Interviewer: This site on methylmalonyl-CoA epimerase from Chloroflexota mixes nonpolar and aromatic side chains with charges of both signs. How does a binder cover the greasy parts while satisfying the polar ones?

The target is: MSGFQINHIAIVVSDLSNALGFWRDALGLPVGRLEQNDTEQVEIAFLPVGGAEIELISPTSGETGVGRYLAKTGGGLHHLCLEVPDIDAALKSLADAHVELINAAPNTRDDGTRYAFVHPRSTGGVLLELYELPVPKAEA

The starting 68-residue minibinder is: NRERARRLYREALRLLGEAAPLMPDQASEIMQRVVFLIVGGDGDDEADLRVLEREIARLRALIEAARQ

Co-folded model of the target and the binder:
């Protein structure tokens, strides 16, 4: 089995257009997708980098978790997501090492992605998300 | 506020576990919003707890709707 890969890095920004001035215009990263989600009250730019994505997340309301994060910290790196080959094994190993888990068992999304969060107290201050991507079905 | 915060986060995580098999994508989005409250502090001031209570209410409504 292949090892770990970075799936995405989430960065909270106060203004998406200003952030793209650096990430897209000055640095030269392409924007793969822009999303405005009125229900979640965020705007997100997804910037592909080497098979992973940088997610630039701007809240459109201060009354959300992302908005509270921006208000408390001024923005910046929020979390790193690693793809792991076997999330059950990874969570067991972390629990055996007494790592603080936010969720001790993985949850599953509709697309089959299994995920869990590791509390930043054990990681040196980084909120870590773990993904196990679904095994691709055989293509026909 | 710290004890109340602990109760609310515990309740939110319990409800997320209940909602995940019923409404997986909505539960995932709410989970991410809840974890945003944790980073950058203890997530226990009054503004944080108001946001957390809204997410709890949203979770309860989703679970009730999925069971009808």

Designer: All structures and outcomes here come from computation, without experimental testing. Initially, the binder's Val35, Phe36 and Val39, in the loop after helix 2, cover a patch including target Tyr69, His78 and Leu127. Helices 2 and 3 supply salt bridges.

Interviewer: What happens with p.Gly43Ala, p.Asp48His and p.Val51Thr in the binder's helix 3?

Designer: The mutant underperforms in silico, with no reliable pose. Asp48 paired with target Arg68 and Lys72, and Val51 rested against target Thr64 and Arg68. Losing the negative charge may hurt, though it is not isolated.

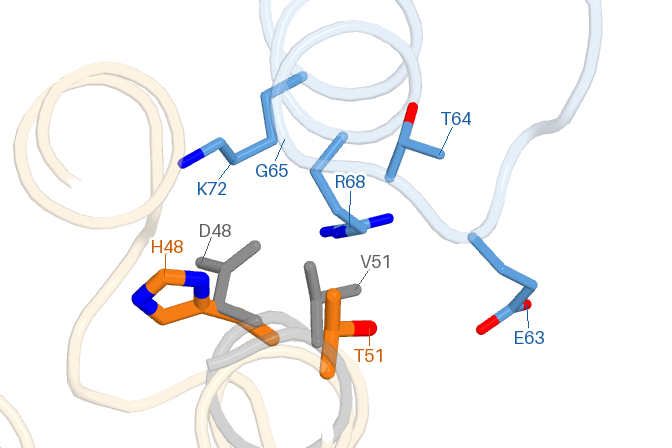
Mutations p.Val51Thr and p.Asp48His overlaid on the earlier pose, with old side chains gray, new ones orange, and target residues, including Thr64, Arg68 and Lys72, blue. These views use one predicted model apiece and draw its polar contacts as dashes; the text follows the consensus of the predictions, so the two can differ.

Interviewer: And p.Gly17Arg in helix 1 with p.Ser28Glu in helix 2?

Designer: The calculation is indifferent, so the starting design stays. Glu28 replaces a hydrogen bond to target Arg109 with a salt bridge, perhaps offset by repulsion from target Glu129. Neither residue at 17 makes lasting contact.

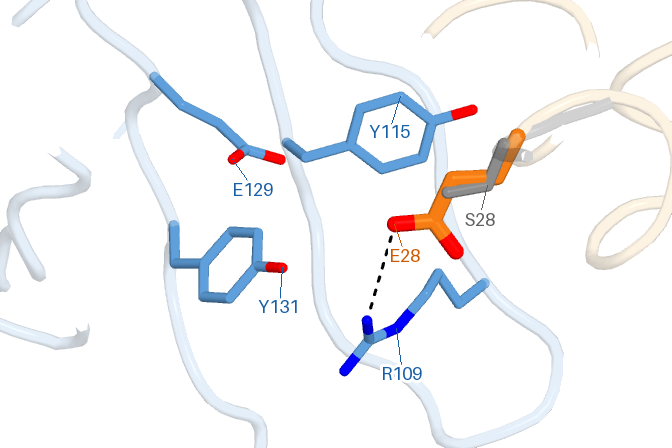
Mutation p.Ser28Glu beside target Arg109, Tyr115 and Glu129.

Interviewer: What about p.Asp25His, p.Ala27Asp and p.Val39Phe?

Designer: They are computed to be unfavorable. Asp25 hydrogen-bonded to target Asp110's backbone, Ala27 grazed target Tyr115, and Val39 nestled against target Tyr69, His78 and Leu127. Phenylalanine might crowd that patch, but the mutant's placement is uncertain.

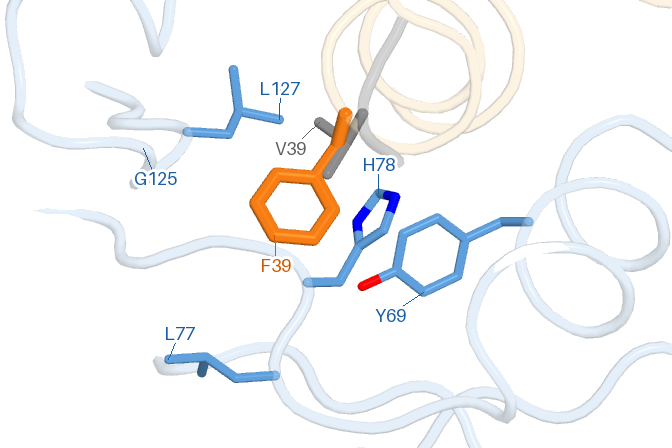
Mutation p.Val39Phe among target Tyr69, His78 and Leu127.

Interviewer: How do p.Val35Ile, p.Ala47Glu and p.Arg54Ile fare?

Designer: This mutant is expected to be a weaker binder. Val35 touched target Phe117 and Leu127, Ala47 met target Arg68, and Arg54 hydrogen-bonded to target Glu63's backbone, which isoleucine's side chain cannot do. Without a dependable pose, the cause stays open.

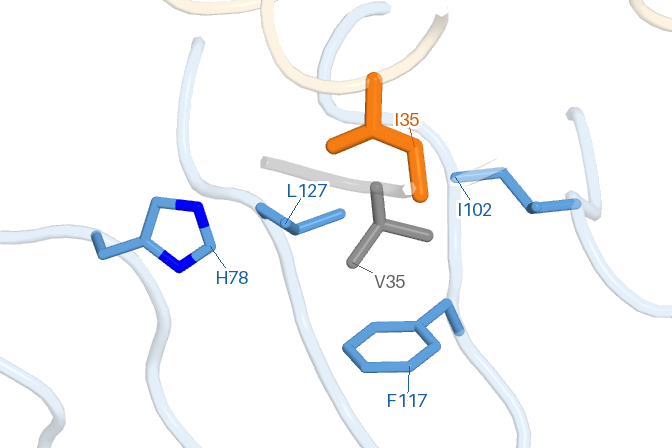
Mutation p.Val35Ile near target Phe117 and Leu127.

Interviewer: And p.Gln32Tyr in helix 2 with p.Phe36Leu?

Designer: The pair is disfavored by the calculation, and its contacts are unresolved. Gln32 only skimmed the target, whereas Phe36 lay against target Val12, Gly65, Val66, Tyr69 and His78. Leucine may fill that space less well.

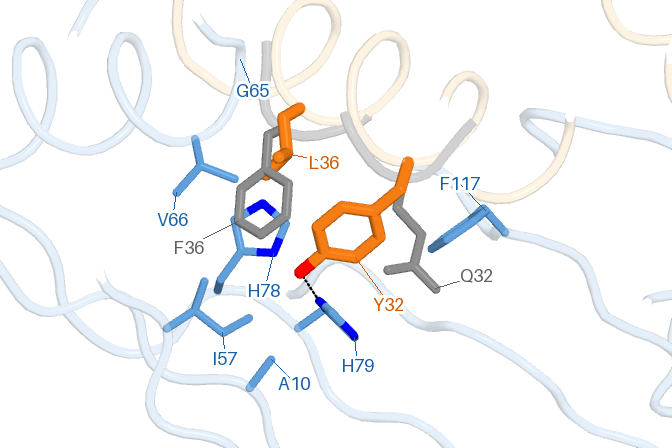
Mutations p.Phe36Leu and p.Gln32Tyr with target Val66, His78 and Phe117.

Interviewer: What of p.Ser28Glu with p.Arg33Gln, both in helix 2?

Designer: This outperforms the start in silico by a wide margin, becoming the best design so far. Arg33 formed a salt bridge with target Glu40. Gln33 hydrogen-bonds to that residue and to the backbones of target Glu40, Gly65 and Val66, while binder Arg58 takes over the bridge. Glu28 stays against target Arg109 and Tyr115. Since the earlier Glu28 mutant was neutral, the likelier contributor is glutamine, whose amide both donates and accepts hydrogen bonds.

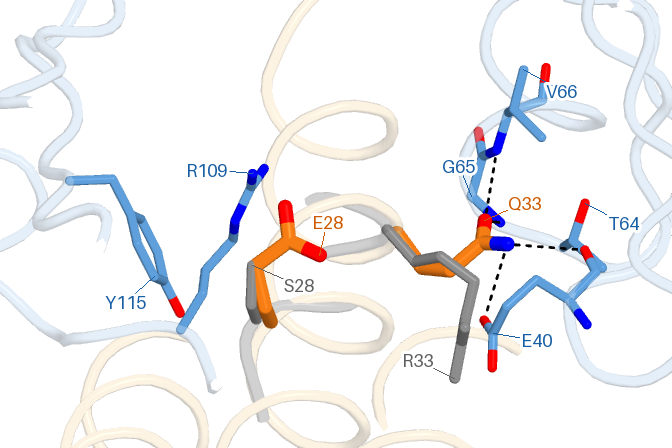
Mutations p.Arg33Gln and p.Ser28Glu with target Glu40, Gly65, Val66 and Arg109.

Interviewer: On that background, what do p.Gly17Arg, p.Glu29Lys and p.Gln32Tyr do?

Designer: They are computed to be favorable and are carried forward. Unlike the glancing glutamine, Tyr32 lies against target His79 and Phe117 and hydrogen-bonds to target Glu129 and Tyr131. Lys29 removes a like-charge pairing with target Glu40, and Arg17 brushes target Ala105. Their individual shares are unknown.

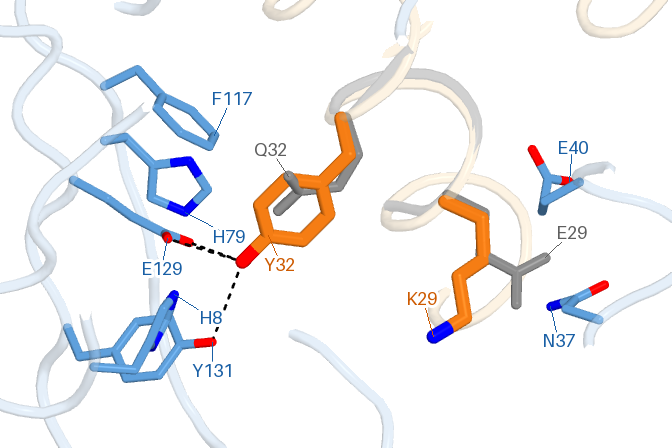
Mutations p.Gln32Tyr and p.Glu29Lys with target Glu40, His79, Glu129 and Tyr131.

Interviewer: And p.Glu28Arg, p.Phe36Thr and p.Leu37Asn?

Designer: The calculation strongly disfavors them. Arg28 pairs with target Glu129 but puts positive charge beside target Arg109, glutamate's former partner. Thr36 loses target Val12 and Val66, and Asn37 loses target Gly65 and Arg68, suggesting that the loop needs nonpolar bulk.

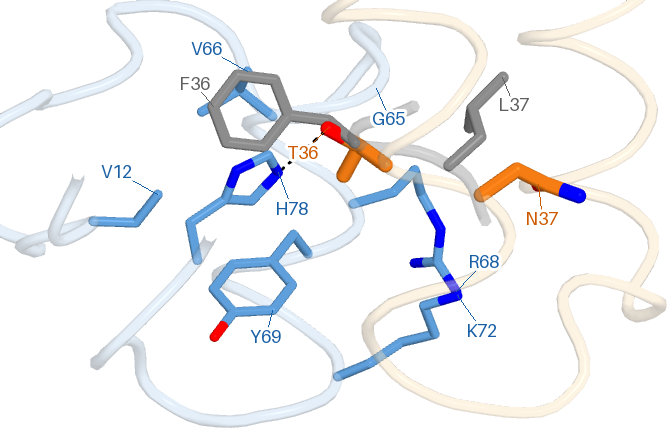
Mutations p.Phe36Thr and p.Leu37Asn near target Val12, Val66 and Arg68.

Interviewer: What about p.Met31Leu in helix 2, with p.Leu37Ile and p.Arg54Gln?

Designer: A much weaker binder is expected. Leu31 trades target Asn103 for Tyr115, Ile37 keeps leucine's contacts, and Gln54 gives up the salt bridge and hydrogen bond to target Glu63. Binder Tyr32 also loses target His79 and Tyr131, so the damage may be distributed.

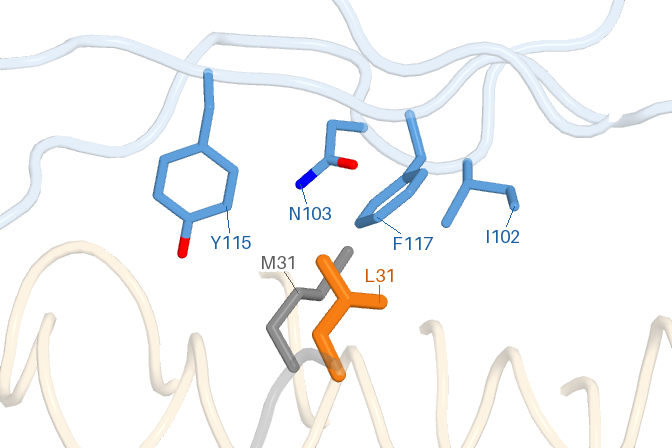
Mutation p.Met31Leu beside target Asn103, Tyr115 and Phe117.

Interviewer: And p.Met31Val, p.Leu37Val and p.Arg58Leu?

Designer: These underperform badly in silico, leaving no trustworthy pose. Shorter valines may miss target Asn103 and Phe117 from position 31, and target Gly65 and Arg68 from 37. Leu58 cannot form arginine's salt bridge with target Glu40.

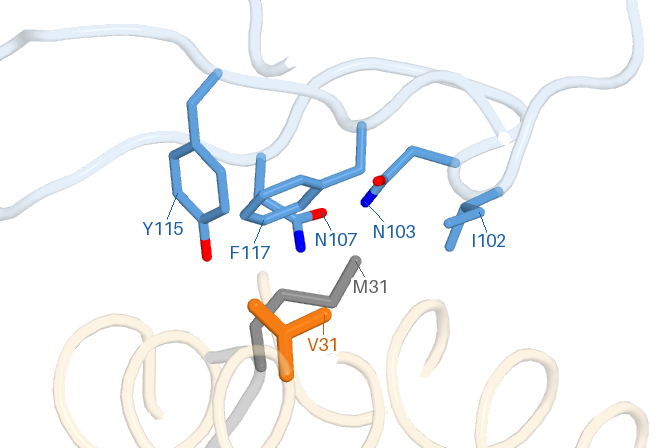
Mutation p.Met31Val near target Asn103 and Phe117.

Interviewer: How about p.Arg17Leu, p.Asp25Leu and p.Phe36Tyr?

Designer: That combination is computed to be highly unfavorable. Leu25 loses the hydrogen bond to target Asp110's backbone, which may outweigh relieving the charge repulsion there. Tyr36 loses target Val12, while position 17 remains marginal.

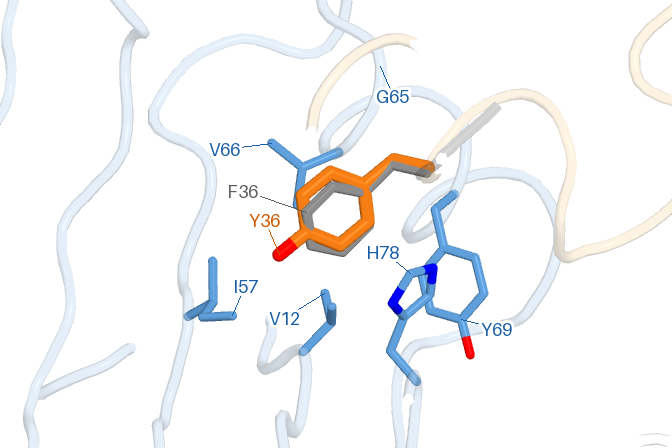
Mutation p.Phe36Tyr among target Val12, Tyr69 and His78.

Interviewer: What if p.Phe36Tyr comes with p.Gln33Leu and p.Arg54Asn?

Designer: The mutant is disfavored by the calculation. Leu33 cannot reproduce glutamine's hydrogen bonds, Asn54 no longer reaches target Glu63, and Tyr36 again loses target Val12. New contacts between binder Val35 and target His78 apparently do not compensate.

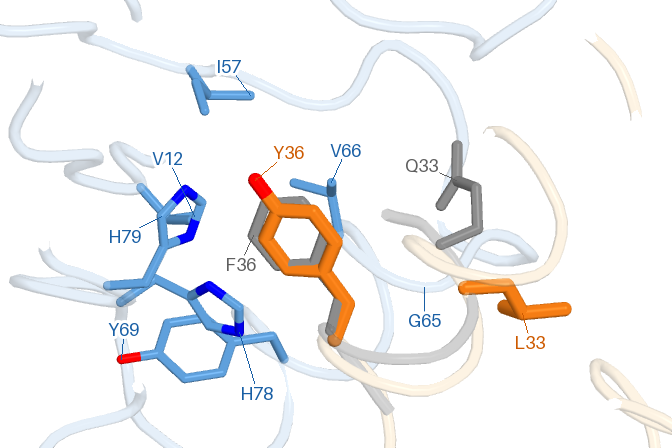
Mutations p.Phe36Tyr and p.Gln33Leu with target Val12, Gly65 and Val66.

Interviewer: And p.Val35Pro, p.Val39Pro and p.Gly43Ile?

Designer: This is expected to be a stronger binder and becomes the best design so far. Pro35 keeps target Ile102 and Leu127 and exchanges target Phe117 for Pro120. Pro39 gives up valine's packing, and Ile43 has no lasting partner. Elsewhere, binder Tyr9 and the backbone of binder Pro24 gain hydrogen bonds to target His119 and Tyr115, respectively. The prolines may stiffen the loop usefully, but local contacts alone do not explain the gain.

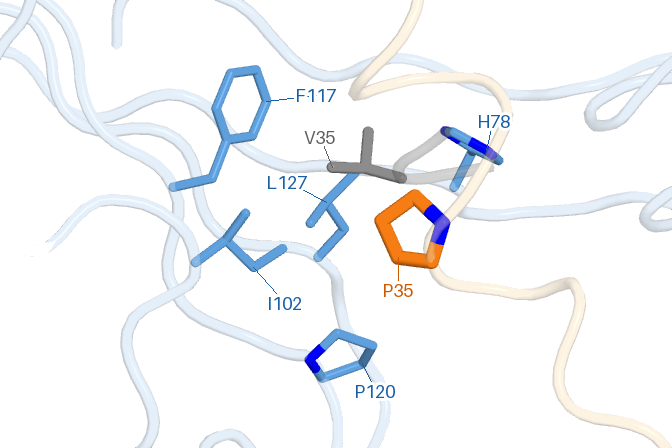
Mutation p.Val35Pro beside target Ile102, Pro120 and Leu127.

Interviewer: From there, what about p.Tyr9Leu and p.Arg17Ile in helix 1?

Designer: They are heavily disfavored by the calculation, with no credible placement. Tyr9 hydrogen-bonded to target His119, and Arg17 to target Ile102's backbone. Neither hydrocarbon side chain can do that, a plausible reason.

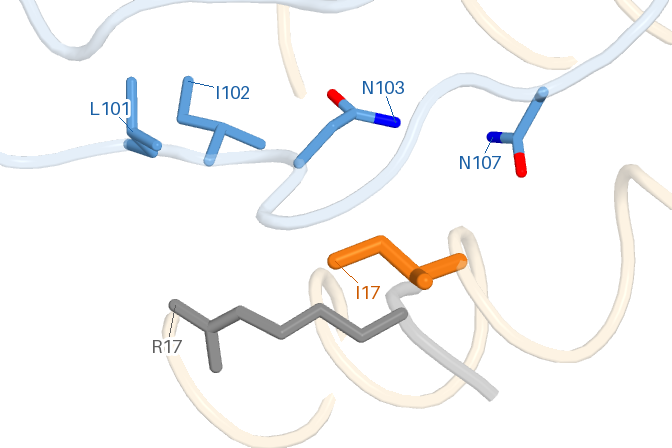
Mutation p.Arg17Ile near target Leu101 and Ile102.

Interviewer: And p.Pro21Val, p.Leu37Phe and p.Asp48Pro?

Designer: The mutant greatly underperforms in silico, and its position is undetermined. Pro21 only grazed target Asn107, while Leu37 lay against target Gly65 and Arg68. Pro48 removes the charge that paired with target Arg68 and Lys72, and might distort helix 3.

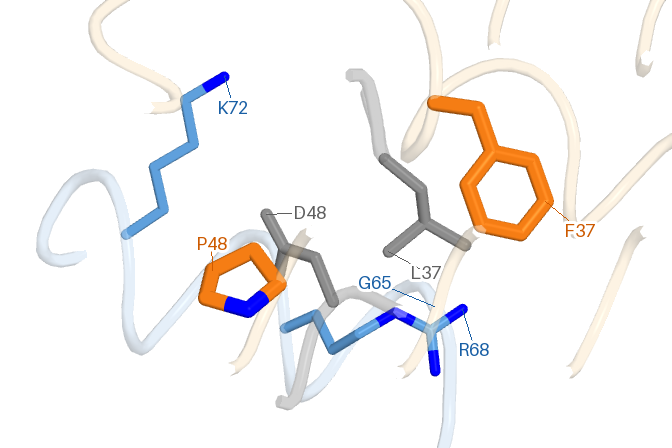
Mutations p.Leu37Phe and p.Asp48Pro with target Gly65, Arg68 and Lys72.

Interviewer: What do p.Arg17Lys, p.Lys29Glu and p.Leu37Ile give?

Designer: The expectation is a far weaker binder. Lys17 touches target Ile102 without arginine's hydrogen bond, Glu29 brings negative charge near target Glu35, and Ile37 loses leucine's packing. Any of these could contribute.

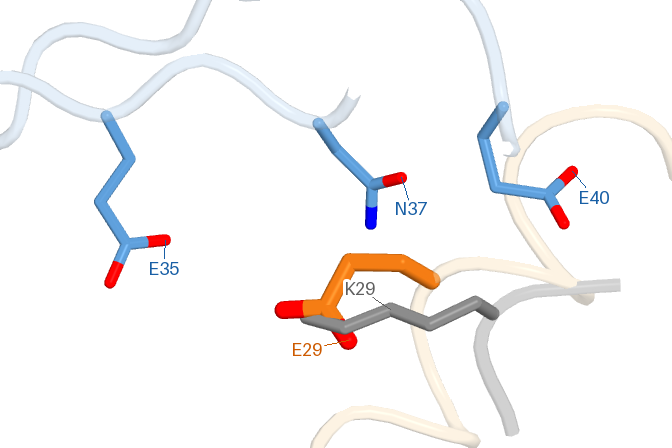
Mutation p.Lys29Glu beside target Glu35, Asn37 and Glu40.

Interviewer: And p.Ala20Gly, p.Phe36Tyr and p.Leu37Met?

Designer: They are computed to be roughly neutral and are not kept. Gly20 retains little contact with target Asn107. Tyr36 shifts from target Tyr69 and His78 toward Ile102 and His119, and Met37 leaves target Gly65 and Arg68 for Pro120. The new packing may balance the old.

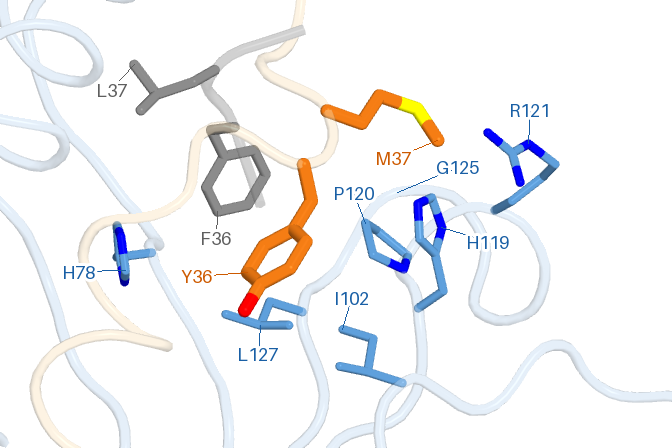
Mutations p.Phe36Tyr and p.Leu37Met with target Ile102, His119 and Pro120.

Interviewer: Which design is best overall?

Designer: The one combining p.Gly17Arg, p.Ser28Glu, p.Glu29Lys, p.Gln32Tyr, p.Arg33Gln, p.Val35Pro, p.Val39Pro and p.Gly43Ile. It far outperforms the start in silico, with a confidently predicted interface.

Its sequence is: NRERARRLYREALRLLREAAPLMPDQAEKIMYQVPFLIPGGDIDDEADLRVLEREIARLRALIEAARQ

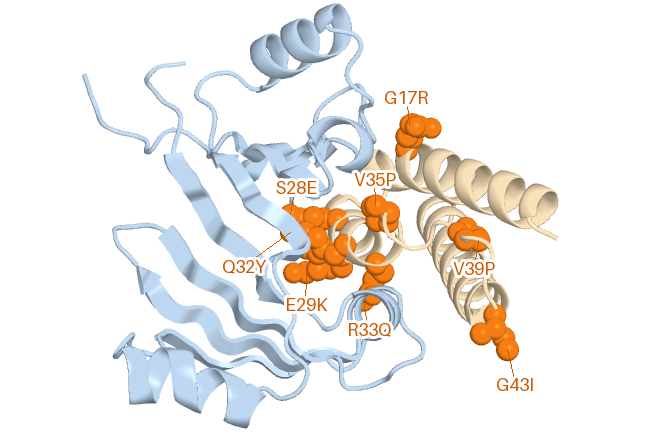
The whole complex, with the target pale blue, the binder pale orange, and side chains differing from the start as orange spheres.

Interviewer: What does this target want from a binder?

Designer: In helix 2, the predictions favor an amide at 33 for the target's backbone, tyrosine at 32 reaching target Glu129, methionine at 31 against target Phe117, glutamate at 28 facing target Arg109, and lysine at 29 near target Glu40. In the loop, they favor prolines at 35 and 39, an aromatic ring at 36 and leucine at 37. Around these, binder Tyr9, Arg17 and Asp25 supply hydrogen bonds, while binder Asp48, Arg54 and Arg58 meet opposite charges.

They disfavor mutants that strip those polar contacts, shrink residue 36 or put a beta-branched side chain at 37. Because the mutations come in groups, each single-position preference remains an inference.